Side-chain replacements in a nanobody modelled against a universal stress protein

A histidine at the end of an exposed β-strand was the landmark of this site on a universal stress protein from Bacillales. The strand offered both backbone and side chains to a nanobody (VHH) binder, with helices on either side. All structures and effects on binding were computed, and none was measured.

Target sequence: MYQKILLATDGSEHSQRAAENAVHITKTNEDAELEIVYVIDAKKAKTDVLNHWNSSDVNDIRKQQMKIARKLAEEANVTYHVNILHGEPGPTIVDYANQHDFDMVIIGSRGLNSLQEFVLGSVSHKVAKRVDCPVLIVK

Starting nanobody: QVQLQESGGGLVQAGGSLRLSCAASGNISILYSMGWYRQAPGKEREFVAAITRTGYTQYADSVKGRFTISRDNAKNTVYLQMNSLKPEDTAVYYCASELFDYWGQGTQVTVSS

Here is the predicted structure of the unmutated complex.
């Protein structure tokens, strides 16, 4: 019975399907709650934004990425919470999940590589390997 | 509306300590993820510390072991205890609700050598 569920999301295409599954699973138990986690990678954020960290566009992008998961939870009347974490995504999600006694961690995958083979991304691979609870990887 | 008010900044000698406070007023649901950031003259704003709704804490490498973030939910207040201060810690310190993009006006911390 799953009462405490972690969804790690960045708002990408595969994260949206993961959010849909997380909300569906959480809804099967009225006492369950969903924790939605977004990880800010300080190294990648600096590289990706080229000094845009101070701009409203960066904050708007973050809000939009989280908005999809929040709306799904709200529409389904699921109890949820959102947390922003800082650090390298894989290790940060693993550390957080293992310290908070989740019943399940849900995360998206990267899908198929250029050879049309299923490949786990580096984050989902590390989560599946190191998280102590069941992990659902959503394709 | 939500207001964040920082306090506790000032001038301190290197090796000293300060405790910053960030009091939140208005809709208390903003206590999801709270953080401290700082900006030194001529530099970009940088992450210092964060605390989640559940009490999980994270720190920039430059302050680990010296700074401690904490929260008092009854007072709707987040704290930054700053120990072993260095001149490089001189900056305006801002608290923020990271999910909802609310920022305080900042408090100056100046560390003299």

Numbering is sequential along each chain and follows no antibody scheme. In the starting model, that histidine, target H86, met binder residues F47 of the framework, Q58 of CDR2 and E98 of CDR3. Binder S33, T52 and R53 lay along the same strand, between target H81 and I84. Every replacement was made in the nanobody, and each trial was compared with the working design, the best obtained up to that point.

Trial 1 combined T54W, Y56S and Q58M in CDR2, and predicted affinity fell sharply. T54 had donated or accepted a hydrogen bond at target H100, Y56 had rested against target L85, Y96 and H100 while bonding to D95, and Q58 had bonded to the backbone of target H86. The variant could not be placed reliably. Losing an aromatic ring and several polar contacts together was a plausible cause, though no single replacement could be blamed.

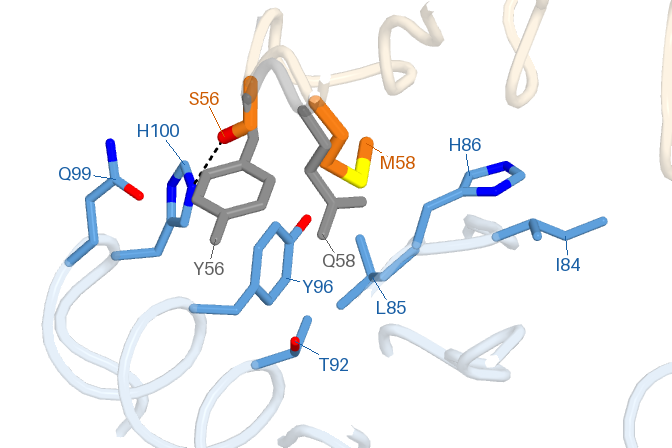
Q58M and Y56S near target L85, H86, Y96 and H100, with old side chains in gray, new ones in orange and target residues in blue. Throughout, dashed lines are the polar contacts of just the one model drawn; the discussion ignores those that don't recur across predictions.

Trial 2 made the single CDR1 replacement S33L, which was expected to reduce affinity greatly. The serine had sat against target I84 and hydrogen-bonded to its backbone, and no dependable complex emerged without it. A leucine side chain cannot form that bond and may have crowded the strand.

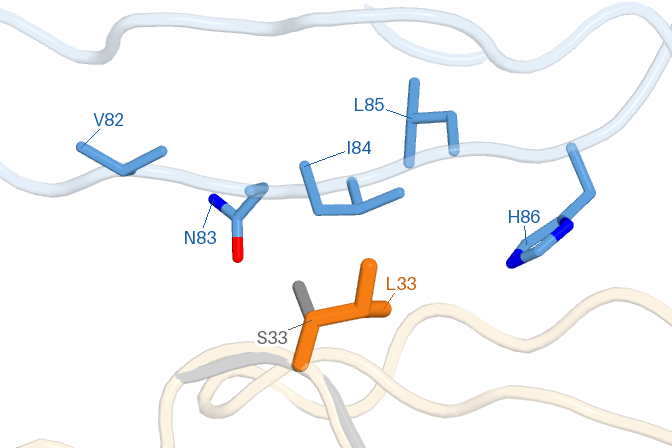
S33L, overlaid on the working design's pose, beside target V82 to H86.

In trial 3, T52V, Y56A and Q58H sent computed binding far down. Valine removed the hydroxyl of a residue lying against target N83, alanine removed the ring that had covered target L85 and Y96, and histidine displaced the amide at target H86. The binding mode became uncertain, and the three CDR2 effects could not be separated.

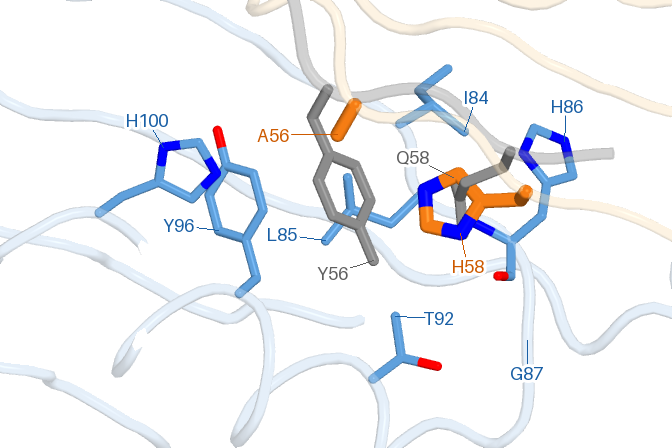
Q58H and Y56A with target L85, H86, Y96 and H100.

With S33R in trial 4, predicted affinity was much lower, and the model settled on no clear arrangement. Arginine can donate hydrogen bonds, but its charged group lies at the end of a long chain, probably a poor substitute for a short hydroxyl beside the backbone of target I84.

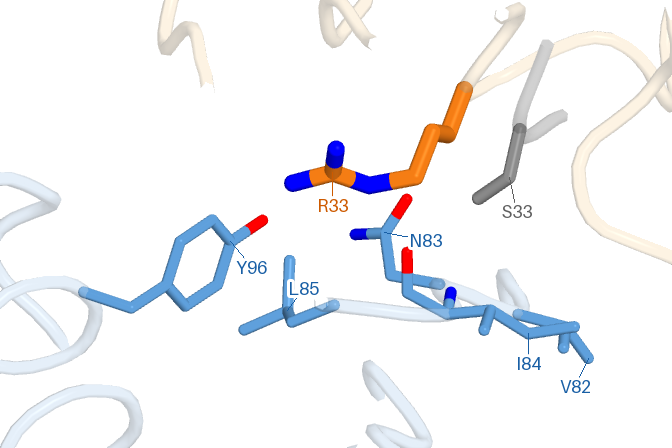
S33R with target N83, I84, L85 and Y96.

Trial 5 introduced Q58N and left predicted affinity essentially unchanged. Like glutamine, asparagine lay against target L85 and H86 and hydrogen-bonded to the H86 backbone. The amide therefore seemed to matter more than the length of the chain carrying it. The replacement offered no advantage and was not kept.

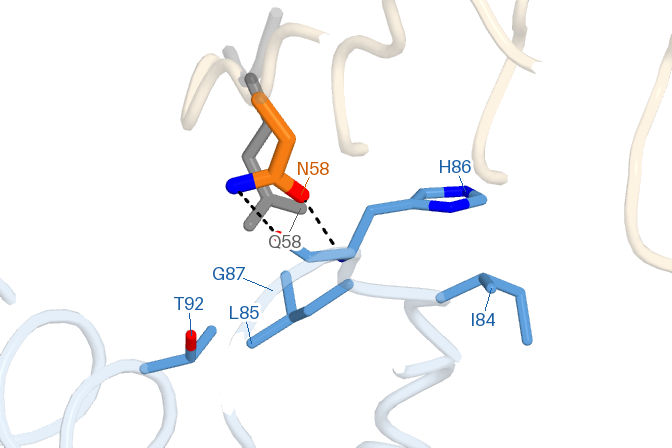
Q58N beside target L85, H86 and G87.

Trial 6 joined L31M and S33D in CDR1 with R53I in CDR2, and computed binding dropped steeply. L31 had made no lasting contact, whereas S33 had bonded to target I84 and R53 to target H81 and N83. No trustworthy placement was found. A carboxylate near backbone carbonyls could have been unfavorable, but this trial did not isolate it.

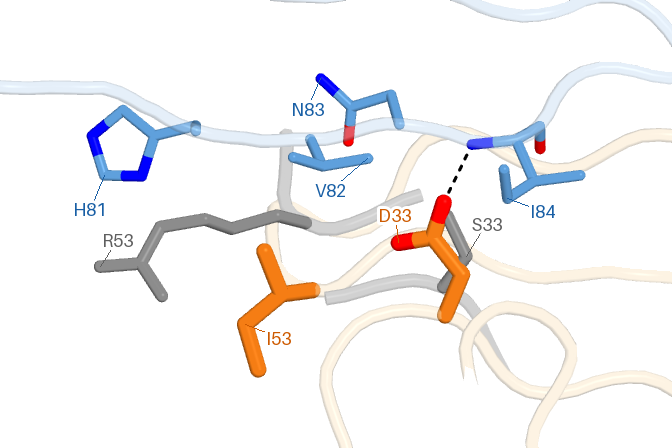
S33D and R53I along target H81 to I84.

Predicted affinity was lower in trial 7, which combined Y32F, S33Q and Q58N. F32 rested on target V82, which the tyrosine had only grazed, and Q33 kept the bond to the target I84 backbone, so a longer neutral polar residue could be accommodated there. N58 held its bond to target H86 but no longer covered L85. Binder Y37 also left target W53, and the backbone of binder R53 lost its bond to target N83. These scattered losses suggested a less well seated nanobody.

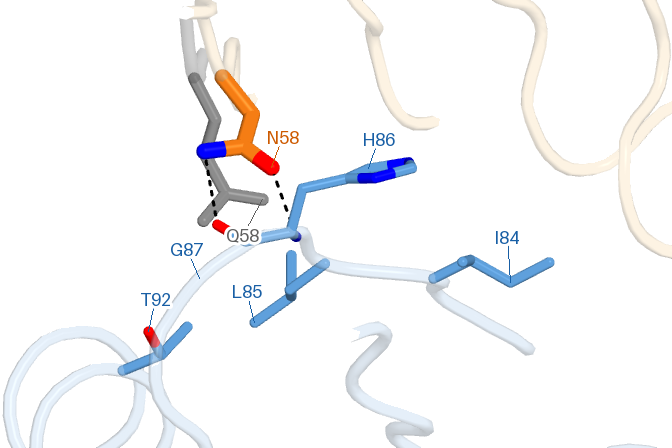
Q58N with target I84, L85, H86 and T92.

Trial 8 brought together Y32V, R53L and L99A, one in each CDR, and predicted affinity fell. V32 made contact with target V82, but L53 only brushed target H81 and N83, where arginine had formed hydrogen bonds. A99 touched target I84 and gave up the leucine's contacts with target M66 and V82. New contacts from binder S33 to target N83 and from binder Y37 to target H86 apparently did not compensate.

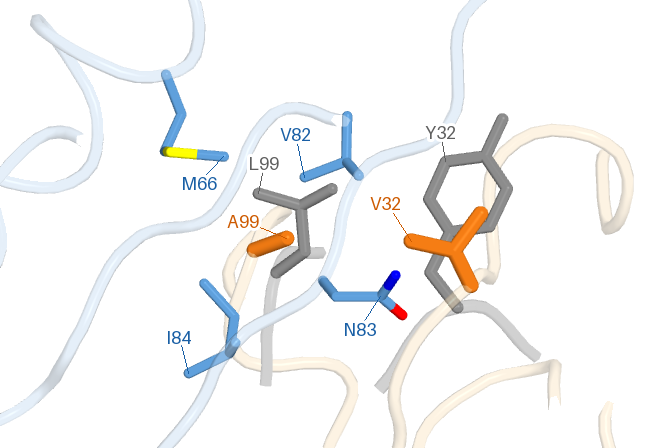
L99A and Y32V near target M66, V82, N83 and I84.

The replacements of trial 9, S33I, F100D and D101S, were expected to reduce affinity severely. They removed the hydroxyl that bonded to target I84, a CDR3 ring that skimmed target R70, and the carboxylate that formed a salt bridge with target K63. The resulting model was too uncertain to show what the new side chains did.

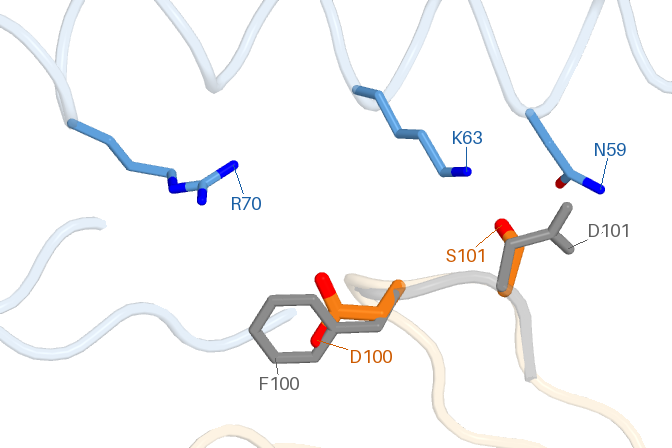
D101S and F100D, overlaid on the working design's pose, near target N59, K63 and R70.

Trial 10 tested S33K alone, and computed binding went down by a wide margin. As with arginine, no reliable complex was obtained. A long cationic side chain presumably could not reproduce the serine's close approach to the target I84 backbone.

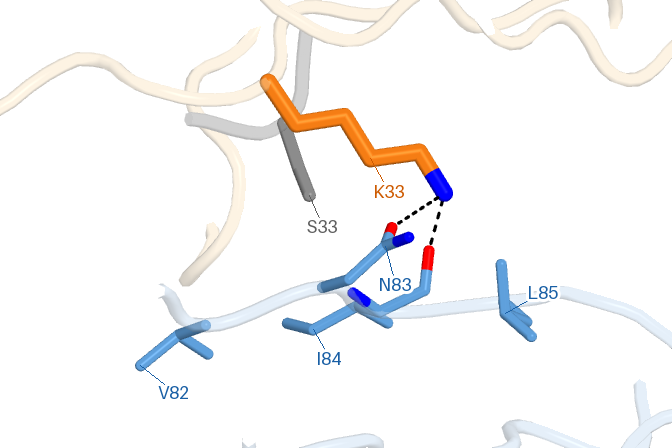
S33K beside target V82 to L85.

For S33I, T52V and E98Y in trial 11, predicted affinity was far lower. The original residues had lined target N83 and I84, with hydrogen bonds from S33 to target I84 and from E98 to target H86. The variant had no well-defined position on the target. Making all three more hydrophobic may have left polar groups on the strand without partners.

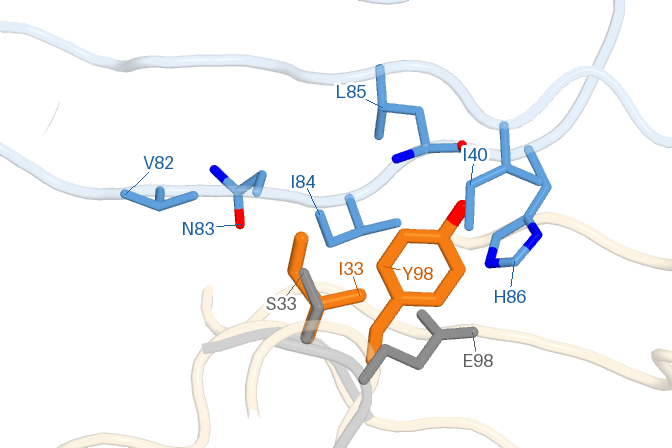
E98Y and S33I, overlaid on the working design's pose, with target I40, I84 and H86.

Trial 12 made only Q58H, and predicted affinity fell heavily. The glutamine had fitted against target L85 and H86, but the histidine variant could not be positioned with confidence. Since asparagine had been tolerated, the likely difficulty was that a rigid ring could not present a hydrogen bond to the H86 backbone as either amide had. The starting nanobody was still the working design.

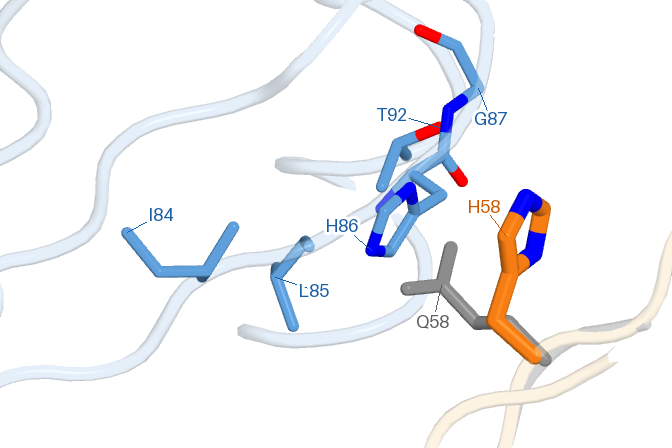
Q58H, overlaid on the working design's pose, near target L85, H86 and G87.

Trial 13 made R53T in CDR2, and predicted affinity rose. The arginine side chain had engaged target H81, whereas threonine lay against target N83 and hydrogen-bonded to it, keeping the existing backbone bond as well. CDR1 also gained bonds, from the I30 backbone to target H81 and from the backbones of L31 and S33 to that of target V82. Packing of binder S33 on target I84 and of binder Y37 on target W53 was lost. The shorter residue probably let CDR1 pair more closely with the strand, and R53T entered the working design.

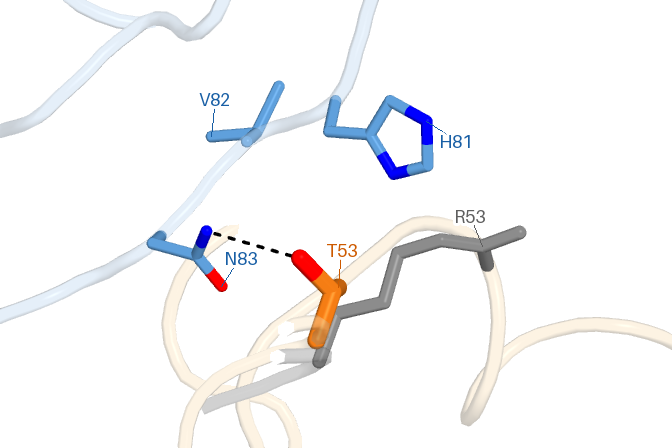
R53T with target H81, V82 and N83.

In trial 14, L31R and T54L together were expected to enhance affinity. R31 retained the backbone pairing with target V82, and additionally lay against target Y80 and bonded to its backbone. L54 exchanged the threonine's hydrogen bonds to target Y96 and H100 for packing among target K4, H100 and F102. Binder T52 now touched and bonded to target Y96, and binder Y32 bonded to target R70. Either replacement could have supplied the gain, and both were carried forward.

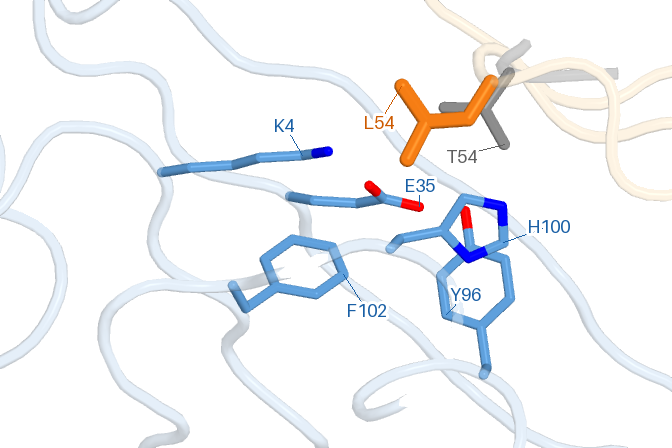
T54L among target K4, E35, Y96, H100 and F102.

Trial 15 paired R31F with the reversion L54T, and computed binding went down markedly. F31 made only glancing contact with target H81 and V82, losing the arginine's bonds to target Y80 and V82. T54 recovered its bonds to target Y96 and H100, but binder Y32 left target V82, and binder S33 and T52 lost bonds to target N83 and Y96, respectively. Threonine had been present in earlier working designs, so suspicion fell mainly on the phenylalanine, although the reversion may have contributed.

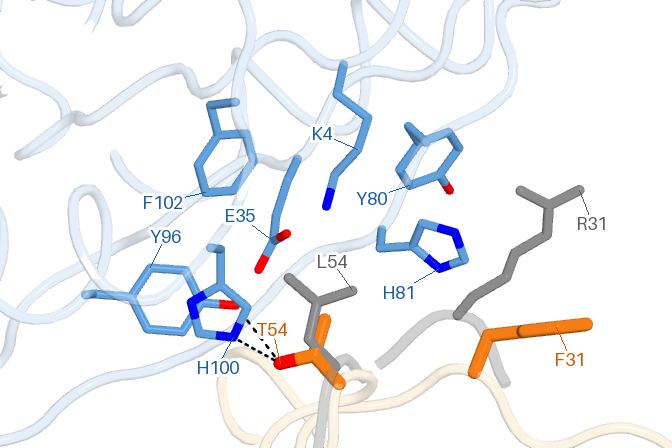
L54T and R31F with target Y80, H81, Y96 and H100.

Y32E and T52I, in trial 16, gave a much lower predicted affinity. Y32 had bonded to target R70 and rested on target V82, while glutamate found no stable partner. I52 kept contact with target N83 and Y96 and added L85, but could not hydrogen-bond to Y96. Binder R31 also lost its hold on target Y80 and V82, suggesting that this part of CDR1 had come away from the strand.

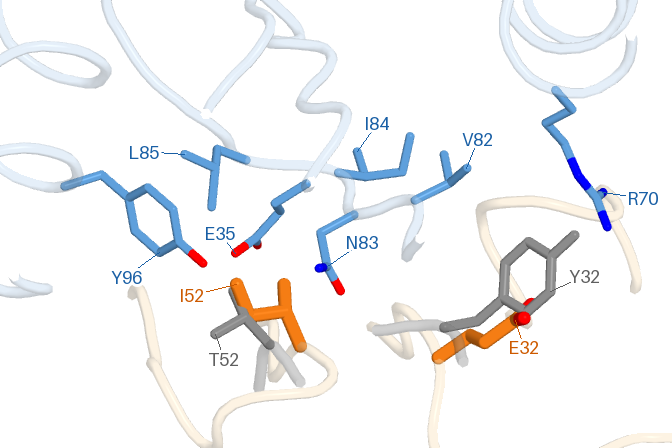
T52I and Y32E near target R70, V82, N83, L85 and Y96.

Trial 17 combined Y32V with Y56R, and predicted affinity fell a long way. V32 scarcely reached target V82 and N83. Y56 had spread across target L85, Y96, Q99 and H100 and bonded to D95, whereas R56 offered just a hydrogen bond to target Q99. Binder T52 lost target Y96 and binder R31 its bond to target Y80. New contacts, including one between framework E44 and target N51, apparently could not make up for the two aromatic rings.

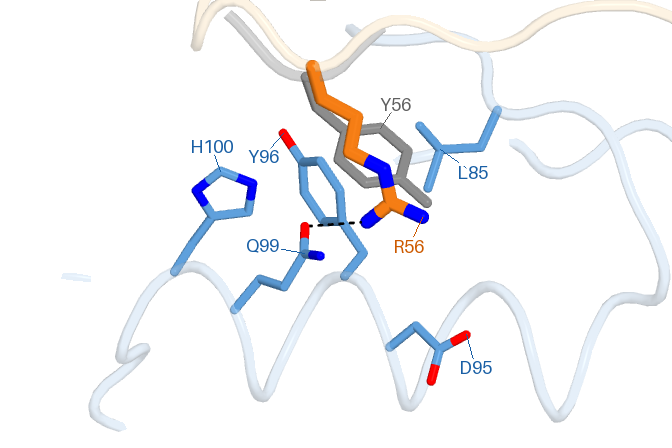
Y56R with target L85, D95, Y96, Q99 and H100.

With S29F, I30D and L99F in trial 18, computed binding went up. Position 29 made no persistent contact before or after, and D30 only grazed target H81, to which the I30 backbone had bonded. In CDR3, L99 had touched target M66, V82 and I84 and made a backbone bond to target K63. F99 kept M66 and V82 and extended to K67 and R70 of the target helix. Binder Y32 moved its hydrogen bond from target R70 to Y80, and binder T53 gained one to target H81. Binder F100 left target I40, and D101 lost a salt bridge with target K67. The larger ring at 99 was the most plausible source of the gain, but it was not tested alone. All three replacements were kept.

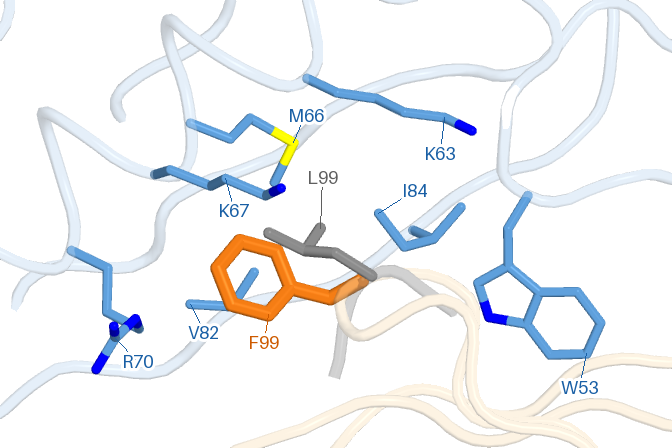
L99F among target M66, K67, R70, V82 and I84.

The best design overall came from trial 18 and carried S29F, I30D, L31R, R53T, T54L and L99F. Its predicted affinity was far higher than that of the starting nanobody, and its interface was modelled with confidence.

Final nanobody: QVQLQESGGGLVQAGGSLRLSCAASGNIFDRYSMGWYRQAPGKEREFVAAITTLGYTQYADSVKGRFTISRDNAKNTVYLQMNSLKPEDTAVYYCASEFFDYWGQGTQVTVSS

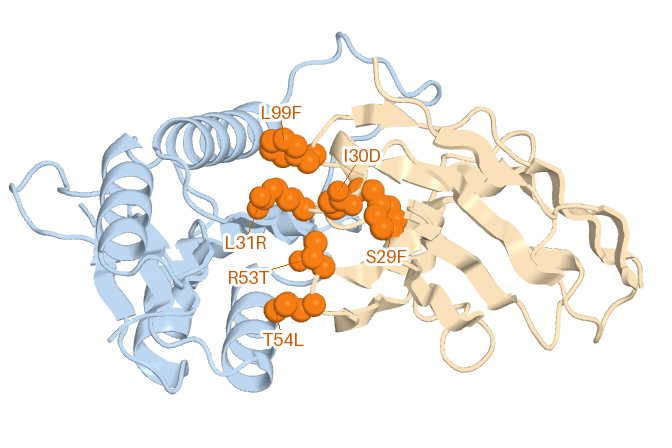
The whole final complex, with the target in pale blue, the binder in pale orange and side chains that differ from the start as orange spheres.

Taken together, the predictions favored a binder that followed the target strand from Y80 to H86 and satisfied its backbone with hydrogen bonds. Compact polar residues carried this core: serine at binder position 33 against target V82 to I84, threonine at 53 against target H81 and N83, and an amide, glutamine or asparagine, at 58 against target H86. Binder R31 extended the bonding to target Y80, T52 lay between target N83 and Y96, and F47 and E98 flanked target H86. Toward the helices, the favored design used aromatic or hydrophobic side chains, with Y32 and F99 covering the target patch of M66, K67, R70 and V82, and L54 and Y56 the patch of L85, Y96, Q99 and H100. Support for these outer positions came only from combined replacements.

The predictions most clearly disfavored leucine, arginine or lysine at binder position 33 and histidine at 58, each of which was damaging alone. With less certainty, they also argued against aspartate or isoleucine at 33, phenylalanine at 31, alanine at 99 and removal of the aromatic ring at 32 or 56.